The starting design is a nanobody directed at a helix-turn-helix domain-containing protein from Micrococcaceae. Both chains are numbered sequentially, without an antibody numbering scheme.

Target: MIVKHIKSDTPPTLPLWPDAAHELGIGRSTAYELVRTNQFPIRVLRLGKKILVSRADLNRYLGIDPDHAA

Starting nanobody: QVQLVESGGGLVQAGDSLRLACAASGIFFSLAAMGWFRQAPGKEREYIARINPVRGKTYYADSVKGRYTISRDNAKNTAYLQMNSLKPEDTANYYCAASRTAGVLVTVEEYDYWGQGTQVTVSS

The predicted pose of the binder on its target:
């Protein structure tokens, strides 16, 4: 049976703090400082005053490769 | 300004071990991927090992698997390459490299920063 069960409960983005920073093992001030100095290792998305990180980009950075998971 | 400084190279005998170090500055080390490459005279620069940031997963080229170990010490901003059972064909200039971004990280073009190299010479 070919049934496409794609779980969509994973948000496409997550906040820089606390979510992305927690997964990277860095504190709040470090996370914002890295963004401010253009040293954050993942592209950030700005939505108003919010700083967001792509779930896909964070997973790729952490070594959670979709190709290997498949 | 990012600097990578390799050390620990030298002349050793076949079968010996040697440990290279790469001291990094000007980069947030715990979030950088680190790699080692080598270049023998007349050859292209060859990928040999890398270690991911955060979780520290390690990867090795087949030519060195089982003999070399890459590691990192984030408190010292330093990556290491332990080389065991050295052979004359391991003779090369060894380069440390760093990337701020993720990827497969097995090619020269994927790394943003490079050290100047440290020579390892293995005599028979």
């Amino acid at each position: 049976m070919i049934v496409k069960h794609i779980k969509s409960d994973t948000p496409p983005t997550l906040p820089l703090w606390p979510d992305a920073a927690h997964e990277l093992g860095i504190g709040r001030s470090t996370a914002y400082e890295l963004v401010r100095t253009n040293q954050f290792p993942i592209r950030v998305l700005r939505l108003g005053k919010k700083i967001l990180v792509s779930r896909a980009d964070l997973n790729r950075y952490l070594g959670i490769d979709p190709d290997h998971a498949a | 300004q990012v600097q990578l400084v390799e050390s620990g190279g030298g002349l050793v005998q076949a079968g010996d071990s040697l440990r290279l170090a790469c001291a990094a500055s000007g980069i947030f080390f715990s979030l950088a991927a680190m790699g080692w490459f080598r270049q023998a005279p007349g050859k292209e620069r060859e990928y040999i090992a890398r270690i991911n940031p955060v979780r520290g997963k390690t990867y090795y080229a087949d030519s060195v698997k089982g003999r070399y170990t890459i590691s990192r010490d984030n408190a010292k901003n330093t990556a290491y390459l332990q080389m065991n059972s050295l052979k004359p064909e391991d003779t090369a200039n060894y380069y440390c490299a760093a990337s701020r971004t993720a990827g497969v990280l097995v090619t020269v073009e994927e790394y943003d920063y490079w050290g100047q190299g440290t020579q390892v010479t293995v005599s028979s």

In CDR1, the binder's F28 rests on target I26, T30 and L34, while its L31 lies against L24, I26, P41 and Y61 and makes a backbone hydrogen bond to Y61. In CDR2, P53 meets target Y61, V54 meets L24 and L62, and R55 meets I64. A102 in CDR3 sits against target R60 and Y61. Every structure and effect on binding here is computed, a judgement of a modelled interface rather than a measurement. Each mutant makes one substitution in the running best, initially this design, and is compared with it.

Q: Is predicted binding preserved, improved or reduced following L31->T?

A: Greatly reduced. The binder's leucine lies among target L24, I26, P41 and Y61, whereas the threonine mutant has no reliable placement on the target. A short, polar side chain probably cannot fill this hydrophobic patch. L31 stays.

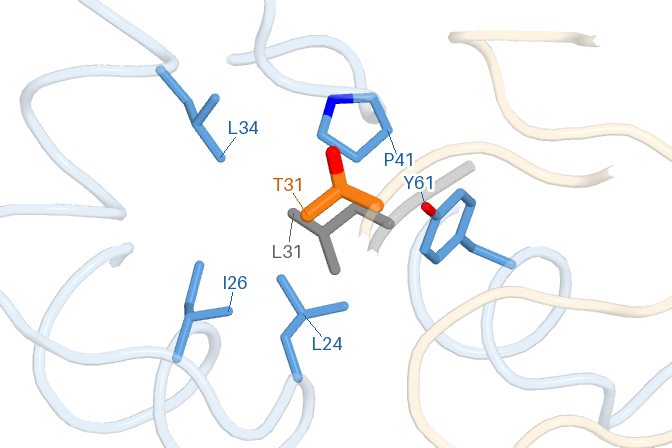
L31->T near target L24, I26, P41 and Y61, with the old side chain gray, the new one orange and target residues blue. Here and below, any dashes link polar atoms that lie close in one sampled model; the text follows the consensus of the predictions, so the two can differ.

Q: Does R100->T strengthen the binder's modelled hold on the target?

A: No, predicted binding gets weaker. R100 in CDR3 only grazes target Q39, P41 and Y61, yet with threonine the docking becomes uncertain. Such light contacts hardly explain the loss, though arginine may help shape its loop. R100 stays.

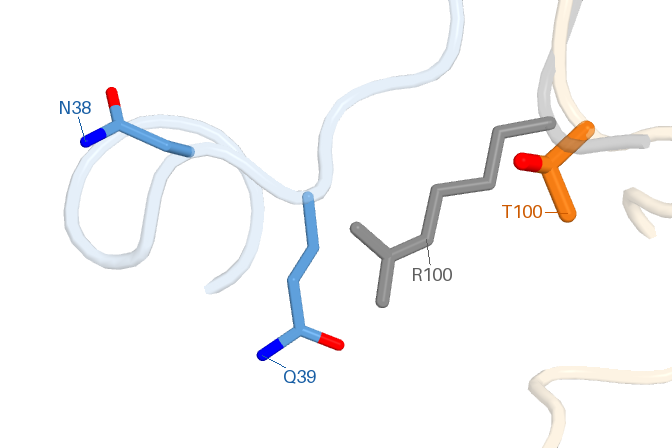
R100->T with target N38 and Q39.

Q: Is A32->V worth synthesizing if the goal is tighter binding?

A: No, it is predicted to bind worse. Alanine and valine both just brush target Y61, but the binder shifts position in the mutant. The branched side chain may nudge CDR1 without adding useful contact. A32 stays.

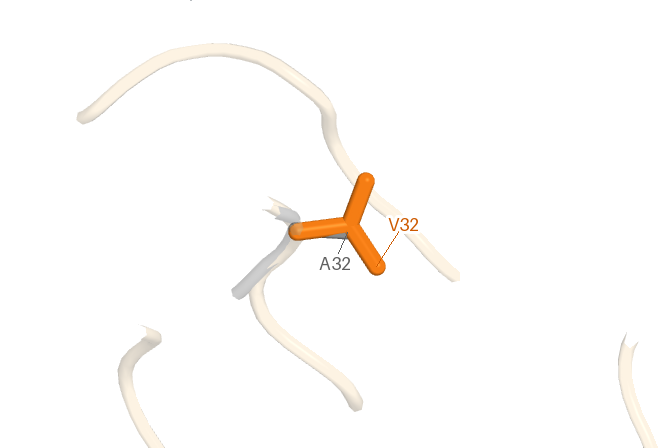
A32->V, with no target residue close enough to be drawn.

Q: Is R55->L bad news for binding?

A: No, it is good news: predicted binding rises. This CDR2 position trades arginine's contact with target I64 for leucine's with L62, which the binder's V54 also touches. A compact nonpolar side chain plausibly suits that surface better than a long, charged one. The mutant becomes the running best.

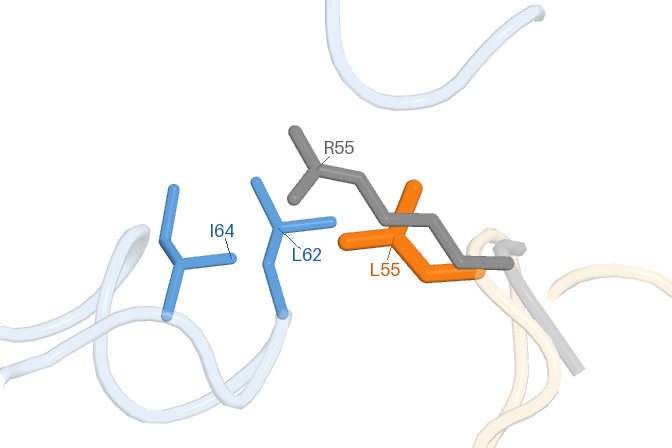
R55->L with target L62 and I64.

Q: Following A102->M, is modelled binding preserved, improved or reduced?

A: Sharply reduced. The binder's alanine rests against target Y61, and so does methionine, so the contacts do not explain the drop. There may be too little room to hold a longer side chain comfortably. A102 stays.

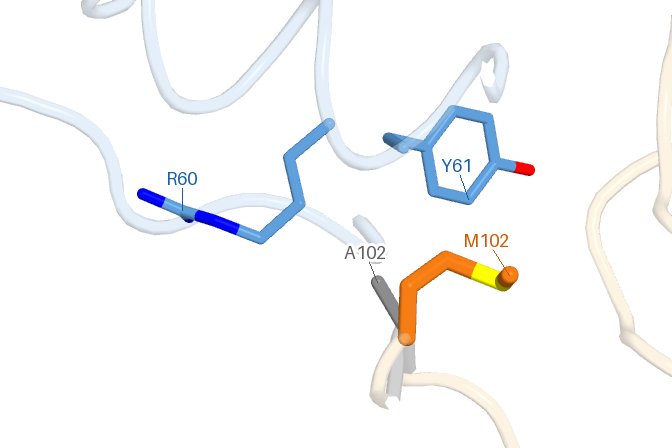
A102->M with target R60 and Y61.

Q: Does A102->L strengthen the binder's grip?

A: No, predicted binding gets much weaker. Alanine's contact with target Y61 gives way to a complex that cannot be modelled with confidence. Together with methionine, leucine suggests that extra hydrophobic bulk is unwelcome at this point in CDR3. The alanine is kept.

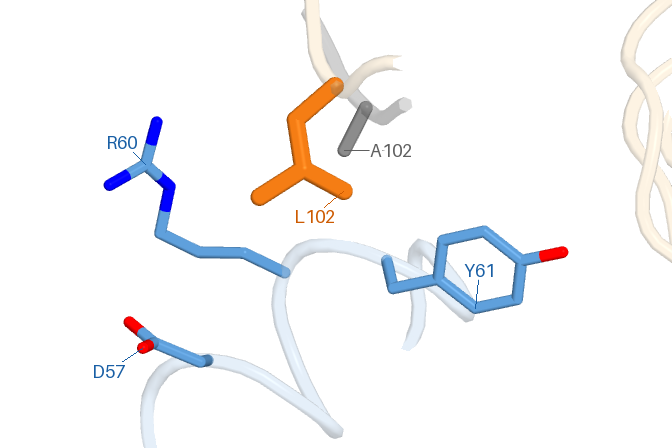
A102->L with target D57, R60 and Y61.

Q: For tighter binding, is L31->M worth making?

A: No, it is expected to bind far worse. In the running best, L31 nestles against target L24, I26 and P41 and keeps its backbone hydrogen bond to Y61. With methionine, no dependable arrangement emerges. Both residues are nonpolar and similar in size, so leucine's branched shape appears to matter. L31 remains.

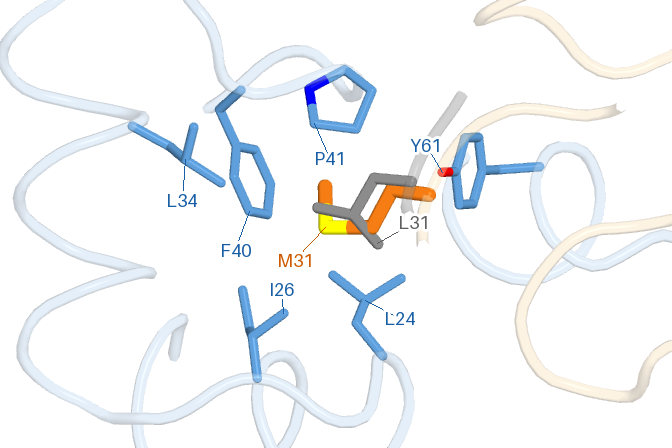
L31->M with target L24, I26, P41 and Y61.

Q: Does N52->L spell trouble for binding?

A: No, predicted binding improves. The asparagine in CDR2 skims only target G63, while leucine lightly touches Y61, L62, G63 and H68. The binder's K57 also comes to lie against G63 and hydrogen bonds to its backbone. The gain may therefore be partly indirect, with leucine helping CDR2 settle on the target. This mutant is the new running best.

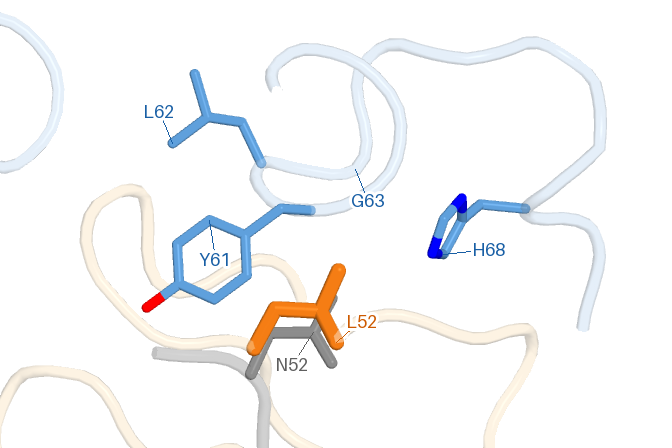
N52->L with target Y61, L62, G63 and H68.

Q: Does V54->T preserve, improve or reduce predicted binding?

A: It reduces it severely. The binder's valine sits on target L24 and L62, and the threonine mutant finds no convincing fit. Threonine has nearly the same shape but a hydroxyl in place of a methyl, which suggests that these leucines need a nonpolar partner. V54 stays.

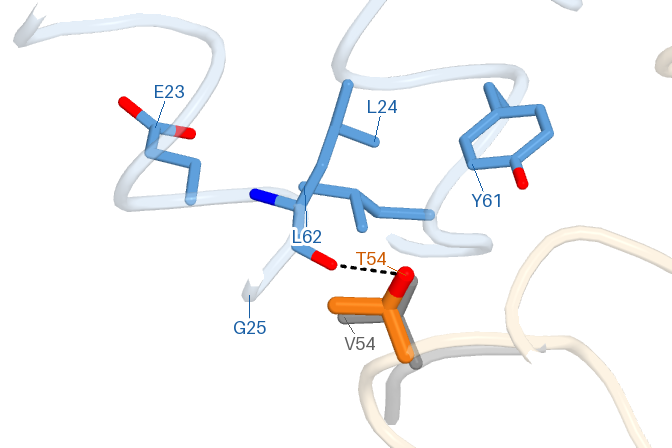
V54->T with target E23, L24, Y61 and L62.

Q: Does Y59->V tighten the binder's hold?

A: No, predicted binding stays roughly where it was. The binder's tyrosine leans on H68 near the target's C-terminus, while valine makes no lasting contact. That peripheral interaction seems to contribute little. With nothing gained, Y59 is kept.

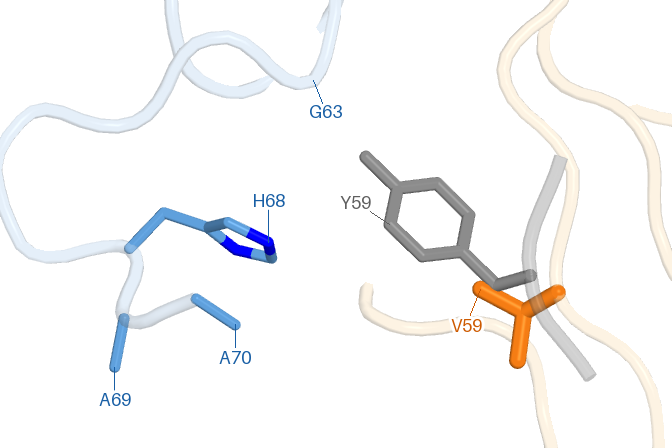
Y59->V with target G63, H68, A69 and A70.

Q: Would L31->F repay synthesis as a route to tighter binding?

A: No, its predicted binding is far worse. Leucine's well-defined seat among target L24, I26 and P41 is replaced by an uncertain placement of the whole binder. Phenylalanine is hydrophobic too, but its broad, rigid ring may not fit the space. Leucine is retained.

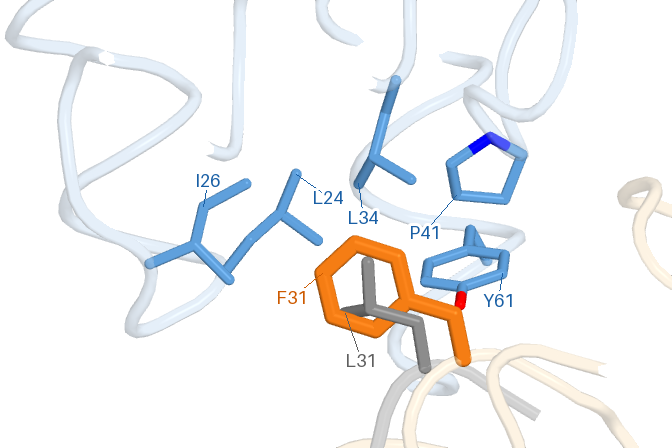
L31->F with target L24, I26, P41 and Y61.

Q: Is V106->T bad news for binding?

A: No, the prediction is neutral. Neither residue at this CDR3 position keeps steady contact with the target. The same methyl-to-hydroxyl swap is costly at binder position 54, so its price seems to depend on whether the side chain lies against the target. The running best keeps V106.

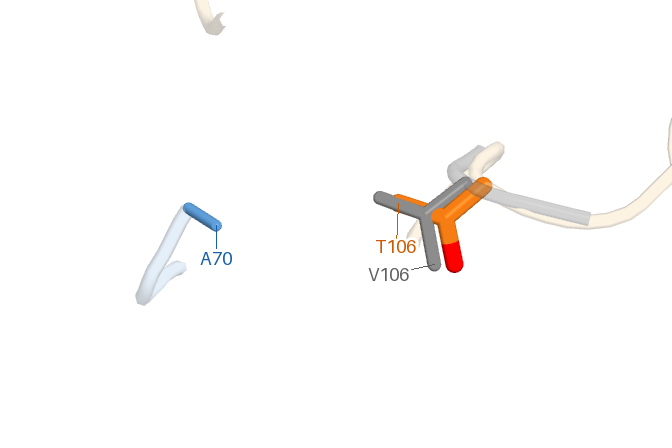
V106->T with target A70.

Q: Is computed binding preserved, improved or reduced by V54->G?

A: Reduced, by a wide margin. Glycine removes the side chain that covers target L24 and L62, and the docking is left in doubt. It may also loosen CDR2, but alongside threonine it points to a need for nonpolar bulk here. V54 remains.

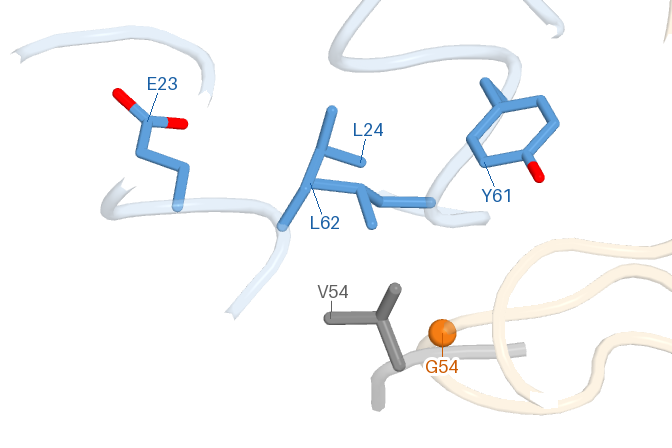
V54->G with target E23, L24, Y61 and L62.

Q: Does L31->Q strengthen the hold on the target?

A: No, modelled binding weakens greatly. Glutamine brings a polar amide to where leucine meets target L24, I26 and P41, and no trustworthy complex results. Burying an amide without hydrogen-bond partners is costly, and glutamine also lacks leucine's shape. L31 is kept.

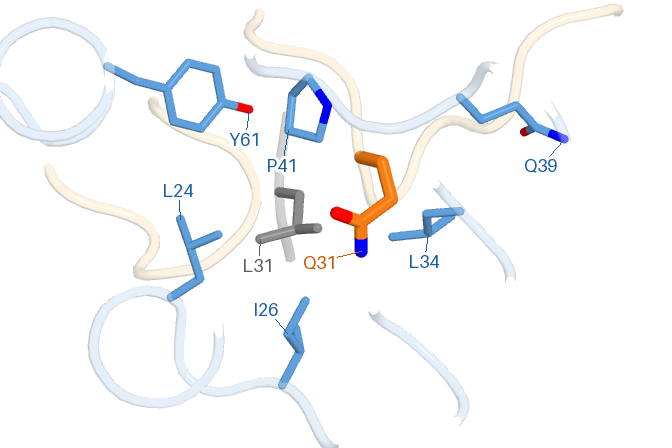
L31->Q with target L24, I26, Q39, P41 and Y61.

Q: Is P53->V worth synthesizing in pursuit of tighter binding?

A: No, it is predicted to bind much worse. The binder's proline lies against target Y61, whereas the valine mutant cannot be placed reliably. Proline rings sit well on aromatic side chains and also restrict the backbone, so valine may forfeit both the fit and the shape of CDR2. P53 stays.

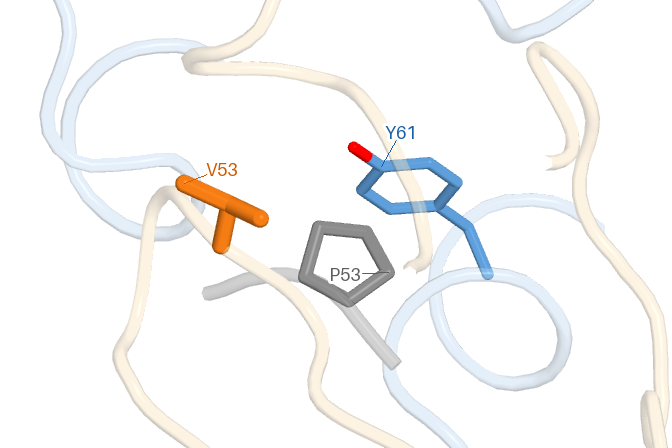
P53->V with target Y61.

Q: Does K57->S bode ill for binding?

A: Yes, predicted binding suffers badly. The binder's lysine lies against target G63 and hydrogen bonds to its backbone, while serine makes no persistent contact and is probably too short to reach. This supports the idea that K57 contributes to the earlier gain from N52->L. K57 is retained.

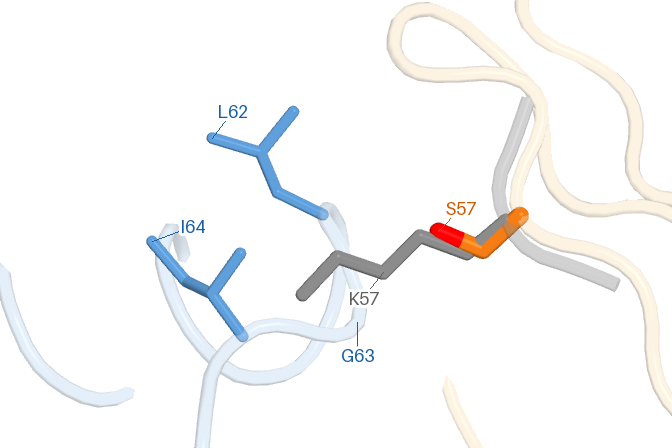
K57->S with target L62, G63 and I64.

Q: Following L31->S, is predicted binding preserved, improved or reduced?

A: Heavily reduced. Small, polar serine offers little to replace leucine's contact with target L24, I26 and P41, and the binder's position becomes uncertain. Serine still has the backbone atoms for the hydrogen bond to Y61, so that bond presumably relies on the side chain seating the loop. L31 stays.

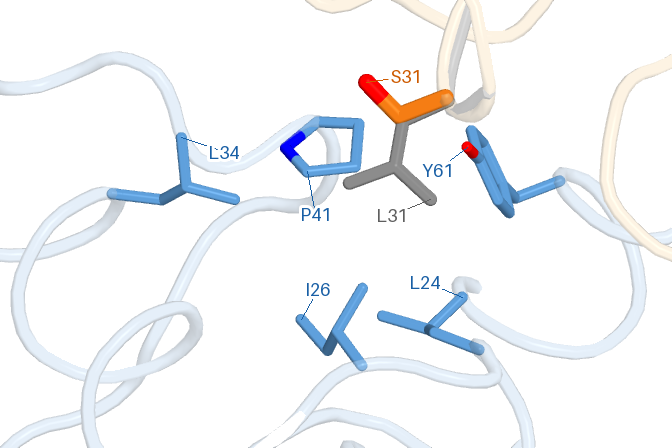
L31->S, laid onto the earlier design's pose, with target L24, I26, P41 and Y61.

Q: Does A33->F strengthen how the binder holds the target?

A: Yes, it strengthens predicted binding. The alanine in CDR1 has no regular contact with the target, but phenylalanine reaches Y61, while the binder's A102 stops resting on that tyrosine. An aromatic ring likely covers Y61 better than a methyl group can. The mutant becomes the running best.

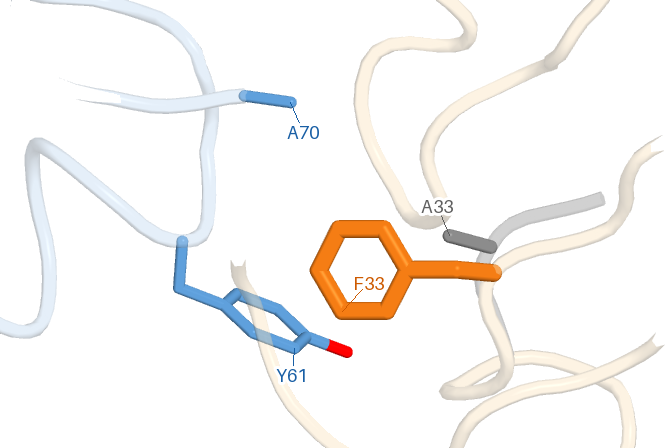
A33->F with target Y61 and A70.

Q: Is T101->R worth making for tighter binding?

A: Probably not, as predicted binding looks unchanged. The threonine in CDR3 grazes target P41, while arginine hydrogen bonds to the backbone of F40. The new bond may only offset the cost of taking a flexible, charged side chain out of water and fixing it in place. T101 stays.

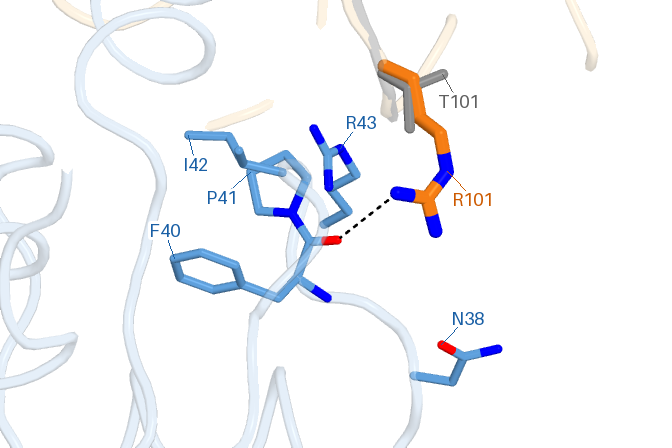
T101->R with target N38, F40, P41 and R43.

The best design overall carries R55->L, N52->L and A33->F. It is predicted to bind far better than the start, with moderate confidence in its modelled interface.

Final nanobody: QVQLVESGGGLVQAGDSLRLACAASGIFFSLAFMGWFRQAPGKEREYIARILPVLGKTYYADSVKGRYTISRDNAKNTAYLQMNSLKPEDTANYYCAASRTAGVLVTVEEYDYWGQGTQVTVSS

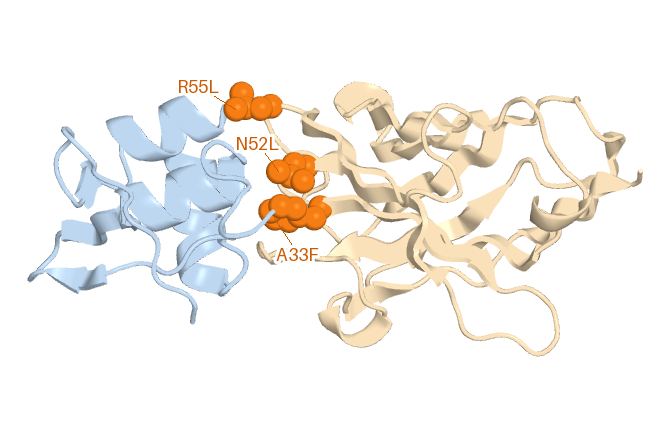
The whole final complex, with the target pale blue, the binder pale orange and the side chains that differ from the start as orange spheres.

The predictions favor a binder that covers the target's hydrophobic surface around L24, I26, P41, Y61 and L62 with closely fitted nonpolar side chains. Binder position 31 wants leucine, which far outperforms every polar or hydrophobic replacement tried. Position 54 favors valine against target L24 and L62, and position 55 prefers leucine to arginine beside L62. Target Y61 is well served by the binder's P53 and an aromatic ring at 33. The binder's F28 covers target I26, T30 and L34, although no mutant tests it.

Around that core, the predictions favor leucine at binder position 52, a lysine at 57 that reaches the backbone of target G63, and arginine over threonine at 100. The substitutions tried at 59, 101 and 106 make little difference. The things to avoid are polar or undersized side chains at 31 and 54, a differently shaped hydrophobe at 31, loss of the proline at 53, shortening of K57, and added bulk at 32 or 102.